# Side-chain swaps in a minibinder against an ABM domain-containing protein

The target was an ABM domain-containing protein from Actinomycetes.

Target sequence: MSAEASKGEVVVVTRFKVDPANIEELKAKHDSLVSALRPVASGPREAELGRVDDQTWAVVWRWDTAEQLRTAQQNAQSIPEVAAAFALISDVSGEAVEVAQRV

Starting binder sequence: SKEYEEKAKKIKDNHEELKKLILKRAKEKGLDKKYIKVLDNMFPFLDIEQYADDVPVGATLEEIAEVILEKMKEEQ

Structure prediction before any mutation:
Amino acid sequence: MSAEASKGEVVVVTRFKVDPANIEELKAKHDSLVSALRPVASGPREAELGRVDDQTWAVVWRWDTAEQLRTAQQNAQSIPEVAAAFALISDVSGEAVEVAQRV
Amino acid sequence: SKEYEEKAKKIKDNHEELKKLILKRAKEKGLDKKYIKVLDNMFPFLDIEQYADDVPVGATLEEIAEVILEKMKEEQ
């Protein structure tokens, strides 16, 4: 493995719409999803679900390495908790952010 | 391998077209609408390049989409 393969921390931010009536279920499904991912991908190290407004929410997942994130992406299709969480949301967008500085 | 890397690159380079073809094919097959919605939502977070070994040499994008869809169905 080259030095490029051991890249630093990555933060994935996913924004989406959710029916306000489903927020408590979303919190539970997010918890289950993260719990299911950790044994498979050794991450995310930290996972936050936050509110932008009543209908717009975001998850922020911190990954120690891009390789761990890639492992999660390779296994996402086979993890039922992933599908369960994505079934509750719409207008999904996301981006991966390489961490350049932490203060 | 070199052959794997070339097929994976083709899948990567055509990600958006393959997304459209996979979803179109799922609809044509009459797959459950809830499954299609979830697939659409989670598609950006899937690594479809992992299916390169299942893709025949010289496959068209339509053929690649069929292979990937069938593999994803098997794994759900």

All structures and binding effects here were predicted from computer models, not measured.

1. The first round made the swap F45G in the starting binder, which served as the template. F45, on binder helix 2, had rested against target V12, T14, F86 and G94. For the F45G variant, the interface was predicted to bind far worse. No reliable pose emerged. Glycine has no side chain, so the swap probably removed a large piece of buried nonpolar surface, and it may also have loosened the helix.

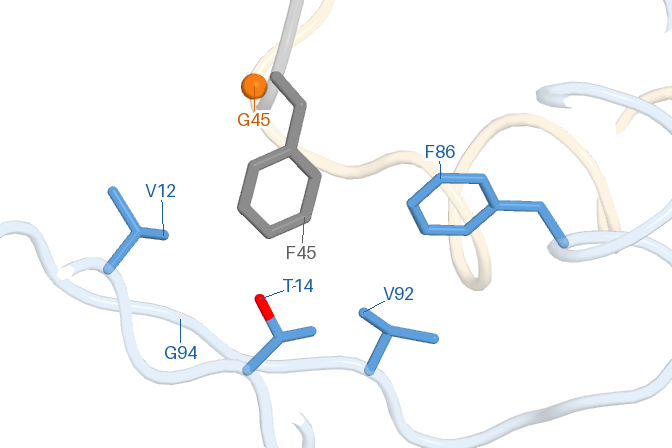
F45G laid onto the template's pose near target V12, T14, F86 and G94, with the old side chain gray, the new residue orange and target residues blue. Dashes in these pictures mark polar contacts in a single prediction; the text follows the consensus of the predictions, so the two can differ.

2. Q50F changed a helix 3 glutamine that lay against target Q74 and hydrogen-bonded to its backbone. Predicted binding strength was far lower than for the template. The variant could not be placed on the target with confidence. A phenyl ring cannot replace the amide's hydrogen bond, and its bulk may have suited this polar spot poorly.

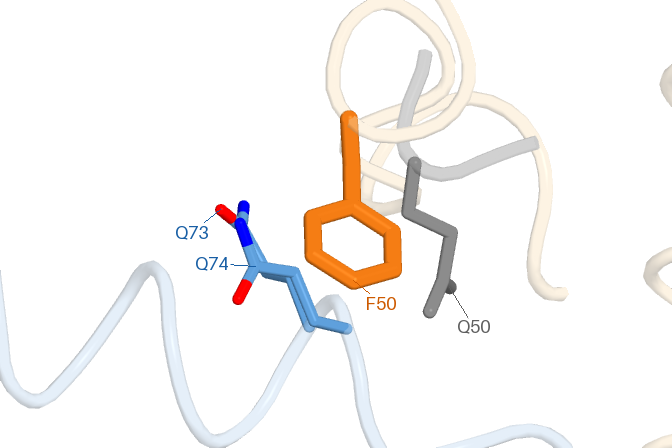
Q50F beside target Q73 and Q74.

3. V38L lengthened a helix 2 side chain that touched target A83, F86 and A87. Introducing it decreased the binder's computed affinity. Leucine kept A83 and F86 but lost A87. Binder K37 and D47 also lost their hydrogen bonds to the backbones of target A87 and Q73, respectively, although binder E49 gained a salt bridge to target R70. The longer side chain may have nudged the binder out of register.

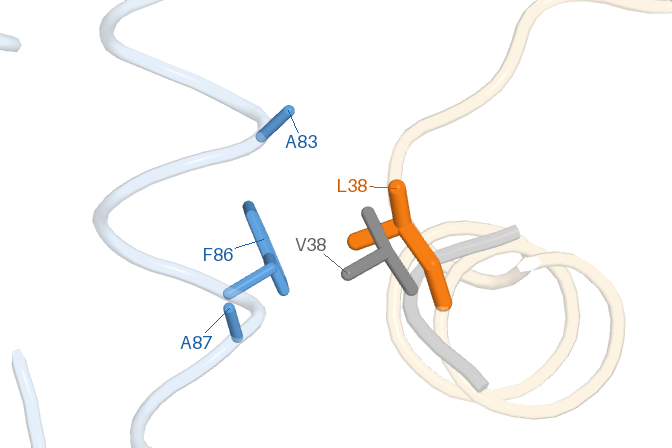
V38L with target A83, F86 and A87.

4. V38I/D47S changed the same valine along with a loop aspartate. Binder D47 had packed against target Q73 and Q74, bonding backbone to backbone with the former and also hydrogen-bonding to the latter. Against the template, the variant was predicted to bind more weakly. Its pose was uncertain. Extra bulk at 38 or serine's shorter reach at 47 could have been responsible.

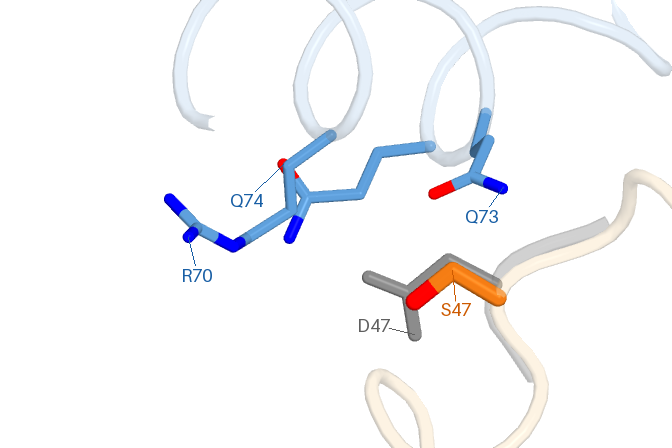
D47S near target R70, Q73 and Q74.

5. F45L/Q50A replaced the ring lying on target V12, T14, F86 and G94, and the amide bonded to target Q74. Modelled binding after these swaps was much weaker. There was no dependable pose to inspect. Leucine offers less surface than phenylalanine and alanine has no hydrogen-bonding side chain, so either swap could have contributed.

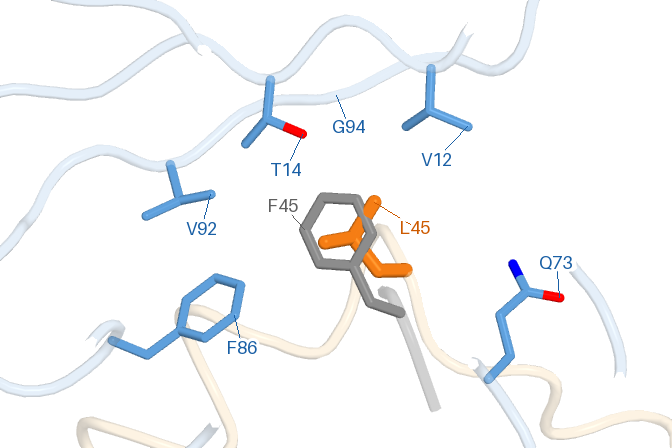
F45L among target V12, T14, Q73, F86, V92 and G94.

6. M72Q altered a helix 4 methionine that leaned on target Q77. For this variant, the interface was predicted to bind worse. Glutamine still touched Q77, while binder F45 lost its contact with target G94. Those small changes explained little, though a nonpolar side chain at 72 may pack better than an amide, which is costly to withdraw from water.

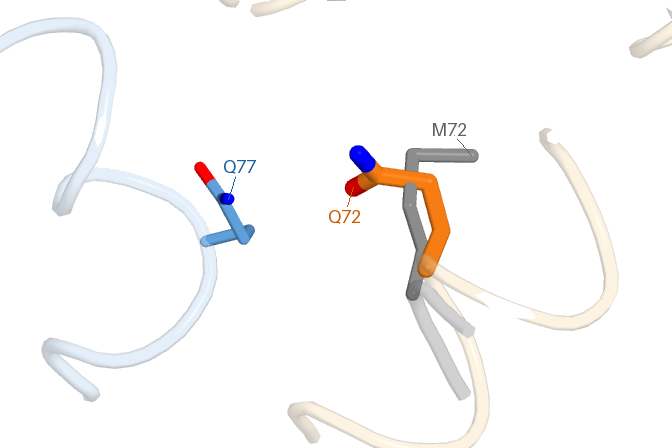
M72Q next to target Q77.

7. P44H replaced a helix 2 proline that had no consistent contact with the target. Predicted binding strength was far higher than for the template, and this variant took its place. H44 settled against target F86 and G94. Its neighbor F45 left target T14, F86 and G94 and gained W61, L69 and A72. The benefit probably came from covering more nonpolar surface, with histidine taking over part of the phenylalanine's old site. Removing proline's backbone constraint may have helped this rearrangement.

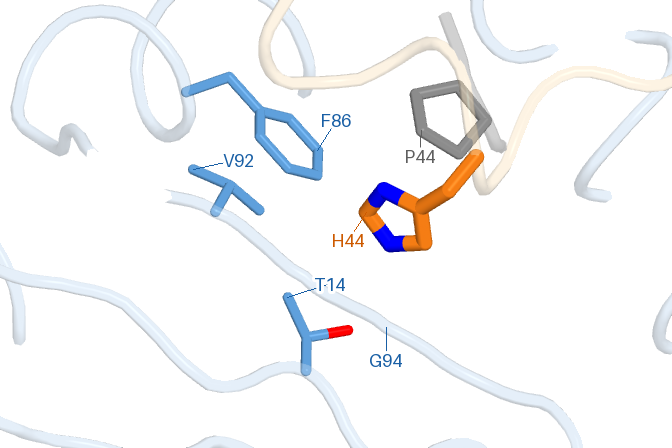
P44H with target T14, F86, V92 and G94.

8. F45Y/D47I/Q50Y was made on the new template. There, binder F45 touched target W61, L69, A72, Q73 and A76, D47 bonded to target Q73 and Q74 and formed a salt bridge with R70, and Q50 held the target's Q74 backbone. Introducing the swaps greatly decreased predicted affinity. The model gave no trustworthy pose. A hydroxyl pushed into a largely nonpolar site and the loss of polar bonds at 47 and 50 were all plausible causes.

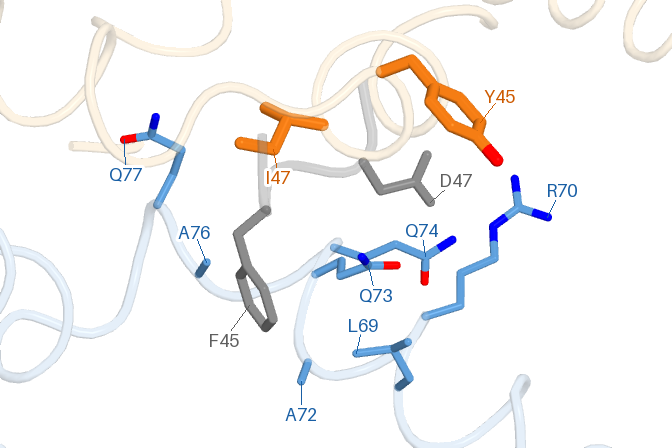
F45Y and D47I laid onto the template's pose, near target L69, R70, A72, Q73, Q74 and A76.

9. E49P changed a helix 3 glutamate that only grazed target R70. Compared with the template, the variant was expected to bind far more weakly. P49 and binder M42 now touched target Q77, binder H44 traded target F86 for V92, and binder K37 lost its bond to the target's A87 backbone. Such scattered changes suggested that proline had altered the backbone and shifted how the binder sat.

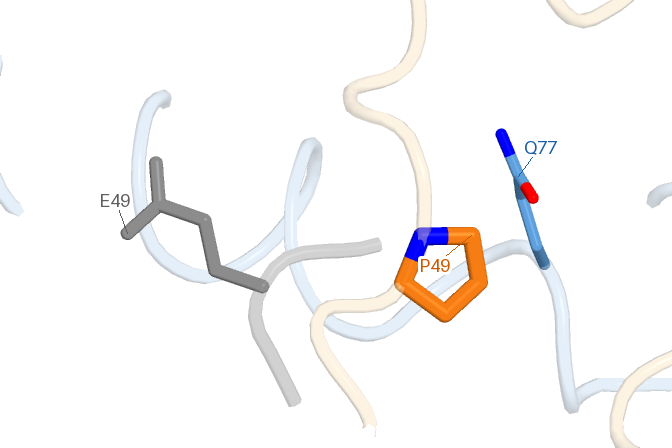
E49P near target Q77, with the old binder laid onto the new pose.

10. V57E/M72L paired a swap at a loop valine, which had no steady target contact, with another at the methionine lying on target Q77. Computed binding afterward was stronger, and both swaps entered the template. L72 kept the Q77 contact and E57 made no lasting one, so the contacts did not explain the gain. Leucine may have packed more neatly, or glutamate may have suited the loop, but neither was tested alone.

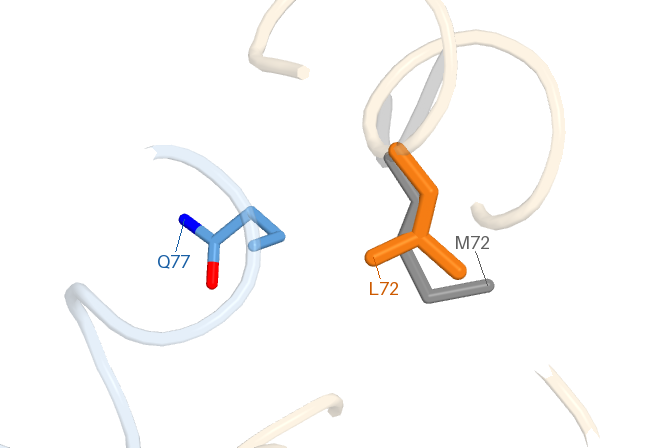
M72L beside target Q77.

11. D47N/L72F/E75R changed the aspartate that engaged target R70, Q73 and Q74, the leucine against target Q77, and a helix 4 glutamate hydrogen-bonded to that same Q77. For this variant, the modelled interface bound far worse. N47 stayed against Q73 and Q74 but without the salt bridge or hydrogen bonds. F72 still touched Q77, R75 bonded to the Q74 backbone instead, and binder Y51 lost its bond to Q77. The thinning of this polar network probably mattered, though no single swap could be blamed.

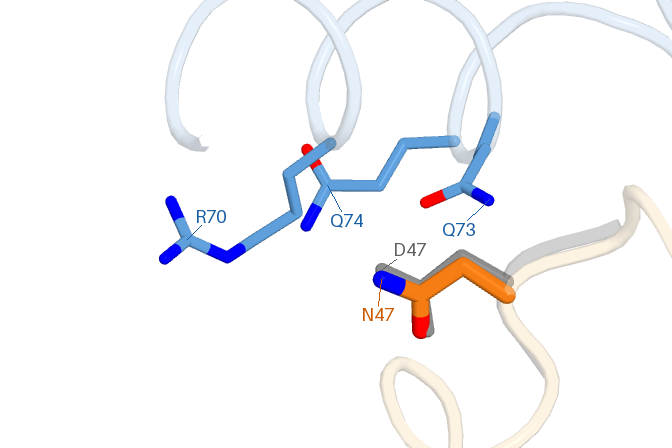
D47N with target R70, Q73 and Q74.

12. Y4I/D40N/K73I altered binder helices 1, 2 and 4. Y4 had only brushed target R70, and the other two residues had no persistent contact. Predicted binding strength was higher than for the template, so all three swaps were carried forward. None of the new residues steadily touched the target, leaving the gain unexplained by contacts. An effect on the binder's own packing or charge distribution was possible.

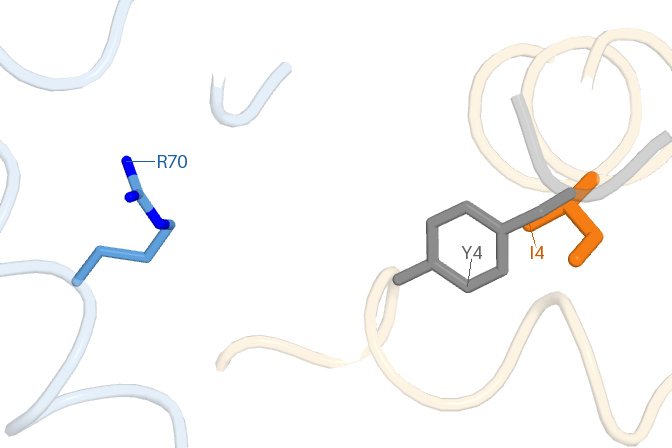
Y4I and target R70.

13. K37R/L46A/D47L changed the lysine bonded to the target's A87 backbone, a loop leucine against target A76 and Q77, and the aspartate bonded to target Q73 and Q74. Introducing them sharply decreased computed affinity. R37 preserved its bond, but A46 lost A76, and L47 lay against target R70 and Q73 without hydrogen bonds. Binder H44 moved from target F86 and G94 to V92. The loop swaps seemed the likelier cause, since they gave up both packing and polar bonds.

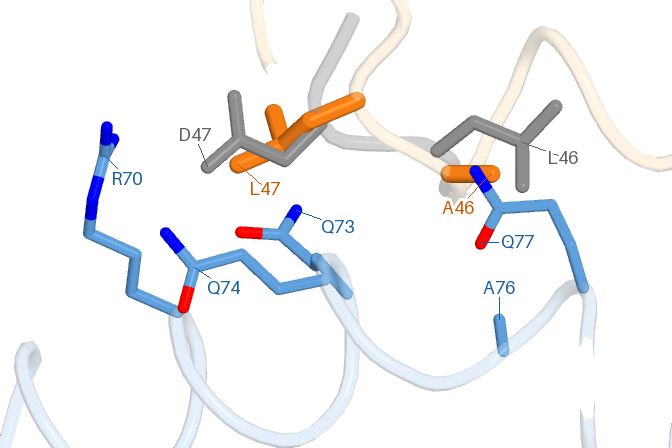
D47L and L46A near target R70, Q73, Q74, A76 and Q77.

14. F45E replaced the ring that sat among target W61, L69, A72, Q73 and A76. Relative to the template, the variant was predicted to bind more weakly. E45 touched only target F86, and binder H44 lost both F86 and G94. A carboxylate is costly to bury, which probably kept it out of the ring's site. The drop was milder than for glycine in round 1, although the templates differed.

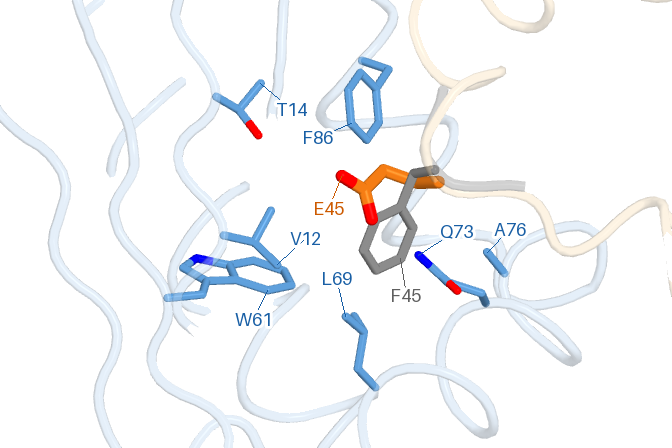
F45E with target V12, T14, W61, L69, Q73, A76 and F86.

15. M42F changed a helix 2 methionine nestled against target A76, V82 and F86. Predicted binding after the swap was much weaker. The ring kept those partners and added target Q77, yet binder H44 lost F86. A rigid ring may have crowded a space that flexible methionine fitted, so that touching more residues brought no benefit.

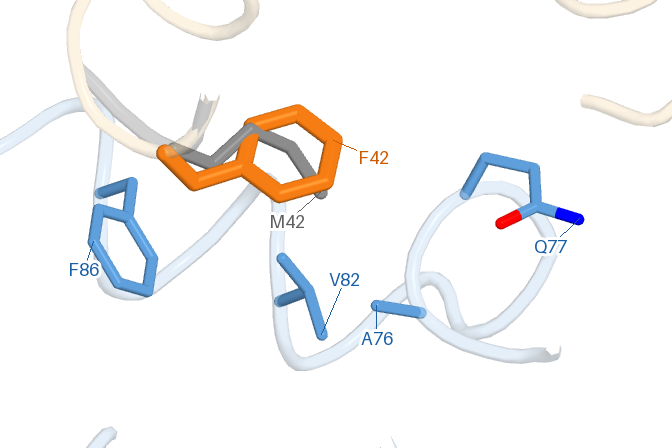
M42F among target A76, Q77, V82 and F86.

16. K37H/L46E changed the lysine bonded to the backbone of target A87 and the leucine on target A76 and Q77. For this variant, the interface was computed to bind far worse. H37 touched target A87 and S90 and bonded to the I89 backbone, while E46 made only glancing contacts. Binder H44 lost target F86 and G94, and binder F45 lost target L69. A charge at 46 may have unsettled the neighboring rings, though the swap at 37 could also have shifted the helix.

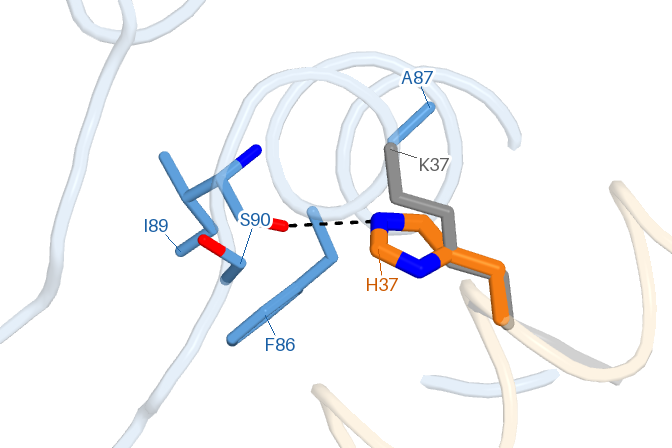
K37H beside target F86, A87, I89 and S90.

17. M42F/Q50N altered the methionine on target A76, V82 and F86 and the glutamine bonded to the backbone of target Q74. Expected binding strength was far lower than for the template. F42 kept the methionine's partners, but N50 scarcely reached Q74. Binder D47 lost its hydrogen bonds to target Q73 and Q74, and binder H44 lost target F86 while gaining a bond to T14. Asparagine was probably too short, but M42F alone had already caused a large predicted loss, so the cost of Q50N remained unclear.

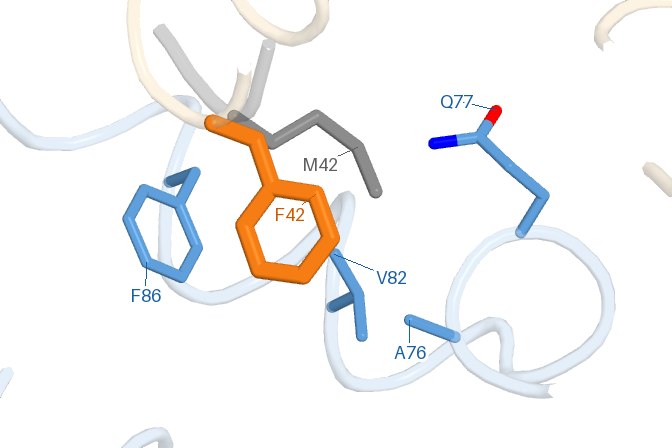
M42F in the M42F/Q50N variant, with target A76, Q77, V82 and F86.

The best design was the template from round 12, carrying Y4I/D40N/P44H/V57E/M72L/K73I. It was predicted to bind far better than the starting binder, and its interface was modelled with confidence.

Final binder sequence: SKEIEEKAKKIKDNHEELKKLILKRAKEKGLDKKYIKVLNNMFHFLDIEQYADDVPEGATLEEIAEVILEKLIEEQ

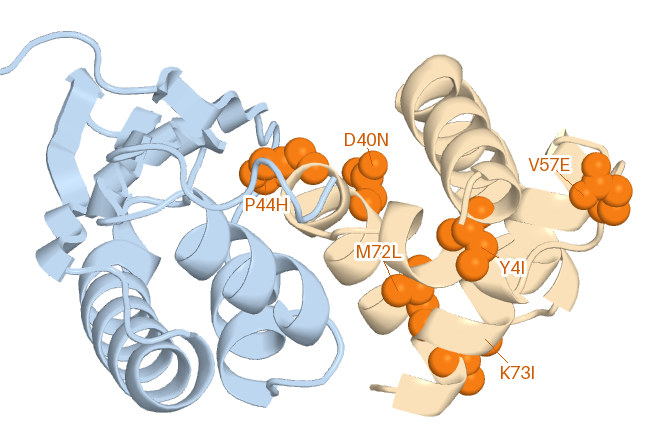
The final complex, with the target pale blue, the binder pale orange and the side chains that differ from the start shown as orange spheres.

The predictions favored a closely fitted, mostly nonpolar face on binder helix 2 and the following loop. This meant a small valine at 38 against target A83 and A87, a flexible methionine at 42 against A76, V82 and F86, and leucine at 46 against A76 and Q77. Histidine at 44, the only swap to improve predicted binding when tested alone, covered target F86 and G94, while phenylalanine at 45 occupied the site around target W61, L69 and A72.

Around that face, the favored designs kept polar groups, many of them bonded to the target's backbone. Binder K37 reached target A87, binder N41 (never varied) reached F86 and I89, and aspartate at 47 and glutamine at 50 held the target's Q73–Q74 stretch. Binder Y51 and E75 hydrogen-bonded to target Q77, with a nonpolar leucine at 72 alongside. Support for the choices at 37, 46, 47 and 75 came only from combined swaps.

The predictions disfavored extra bulk at 38 or 42, replacing the phenylalanine at 45, proline at 49, an aromatic ring at 50, glutamine at 72, and combinations that stripped the loop of its packing or hydrogen bonds. Loss of the contact between binder H44 and target F86 repeatedly accompanied weaker predicted binding, which made it a useful warning sign of a shifted interface.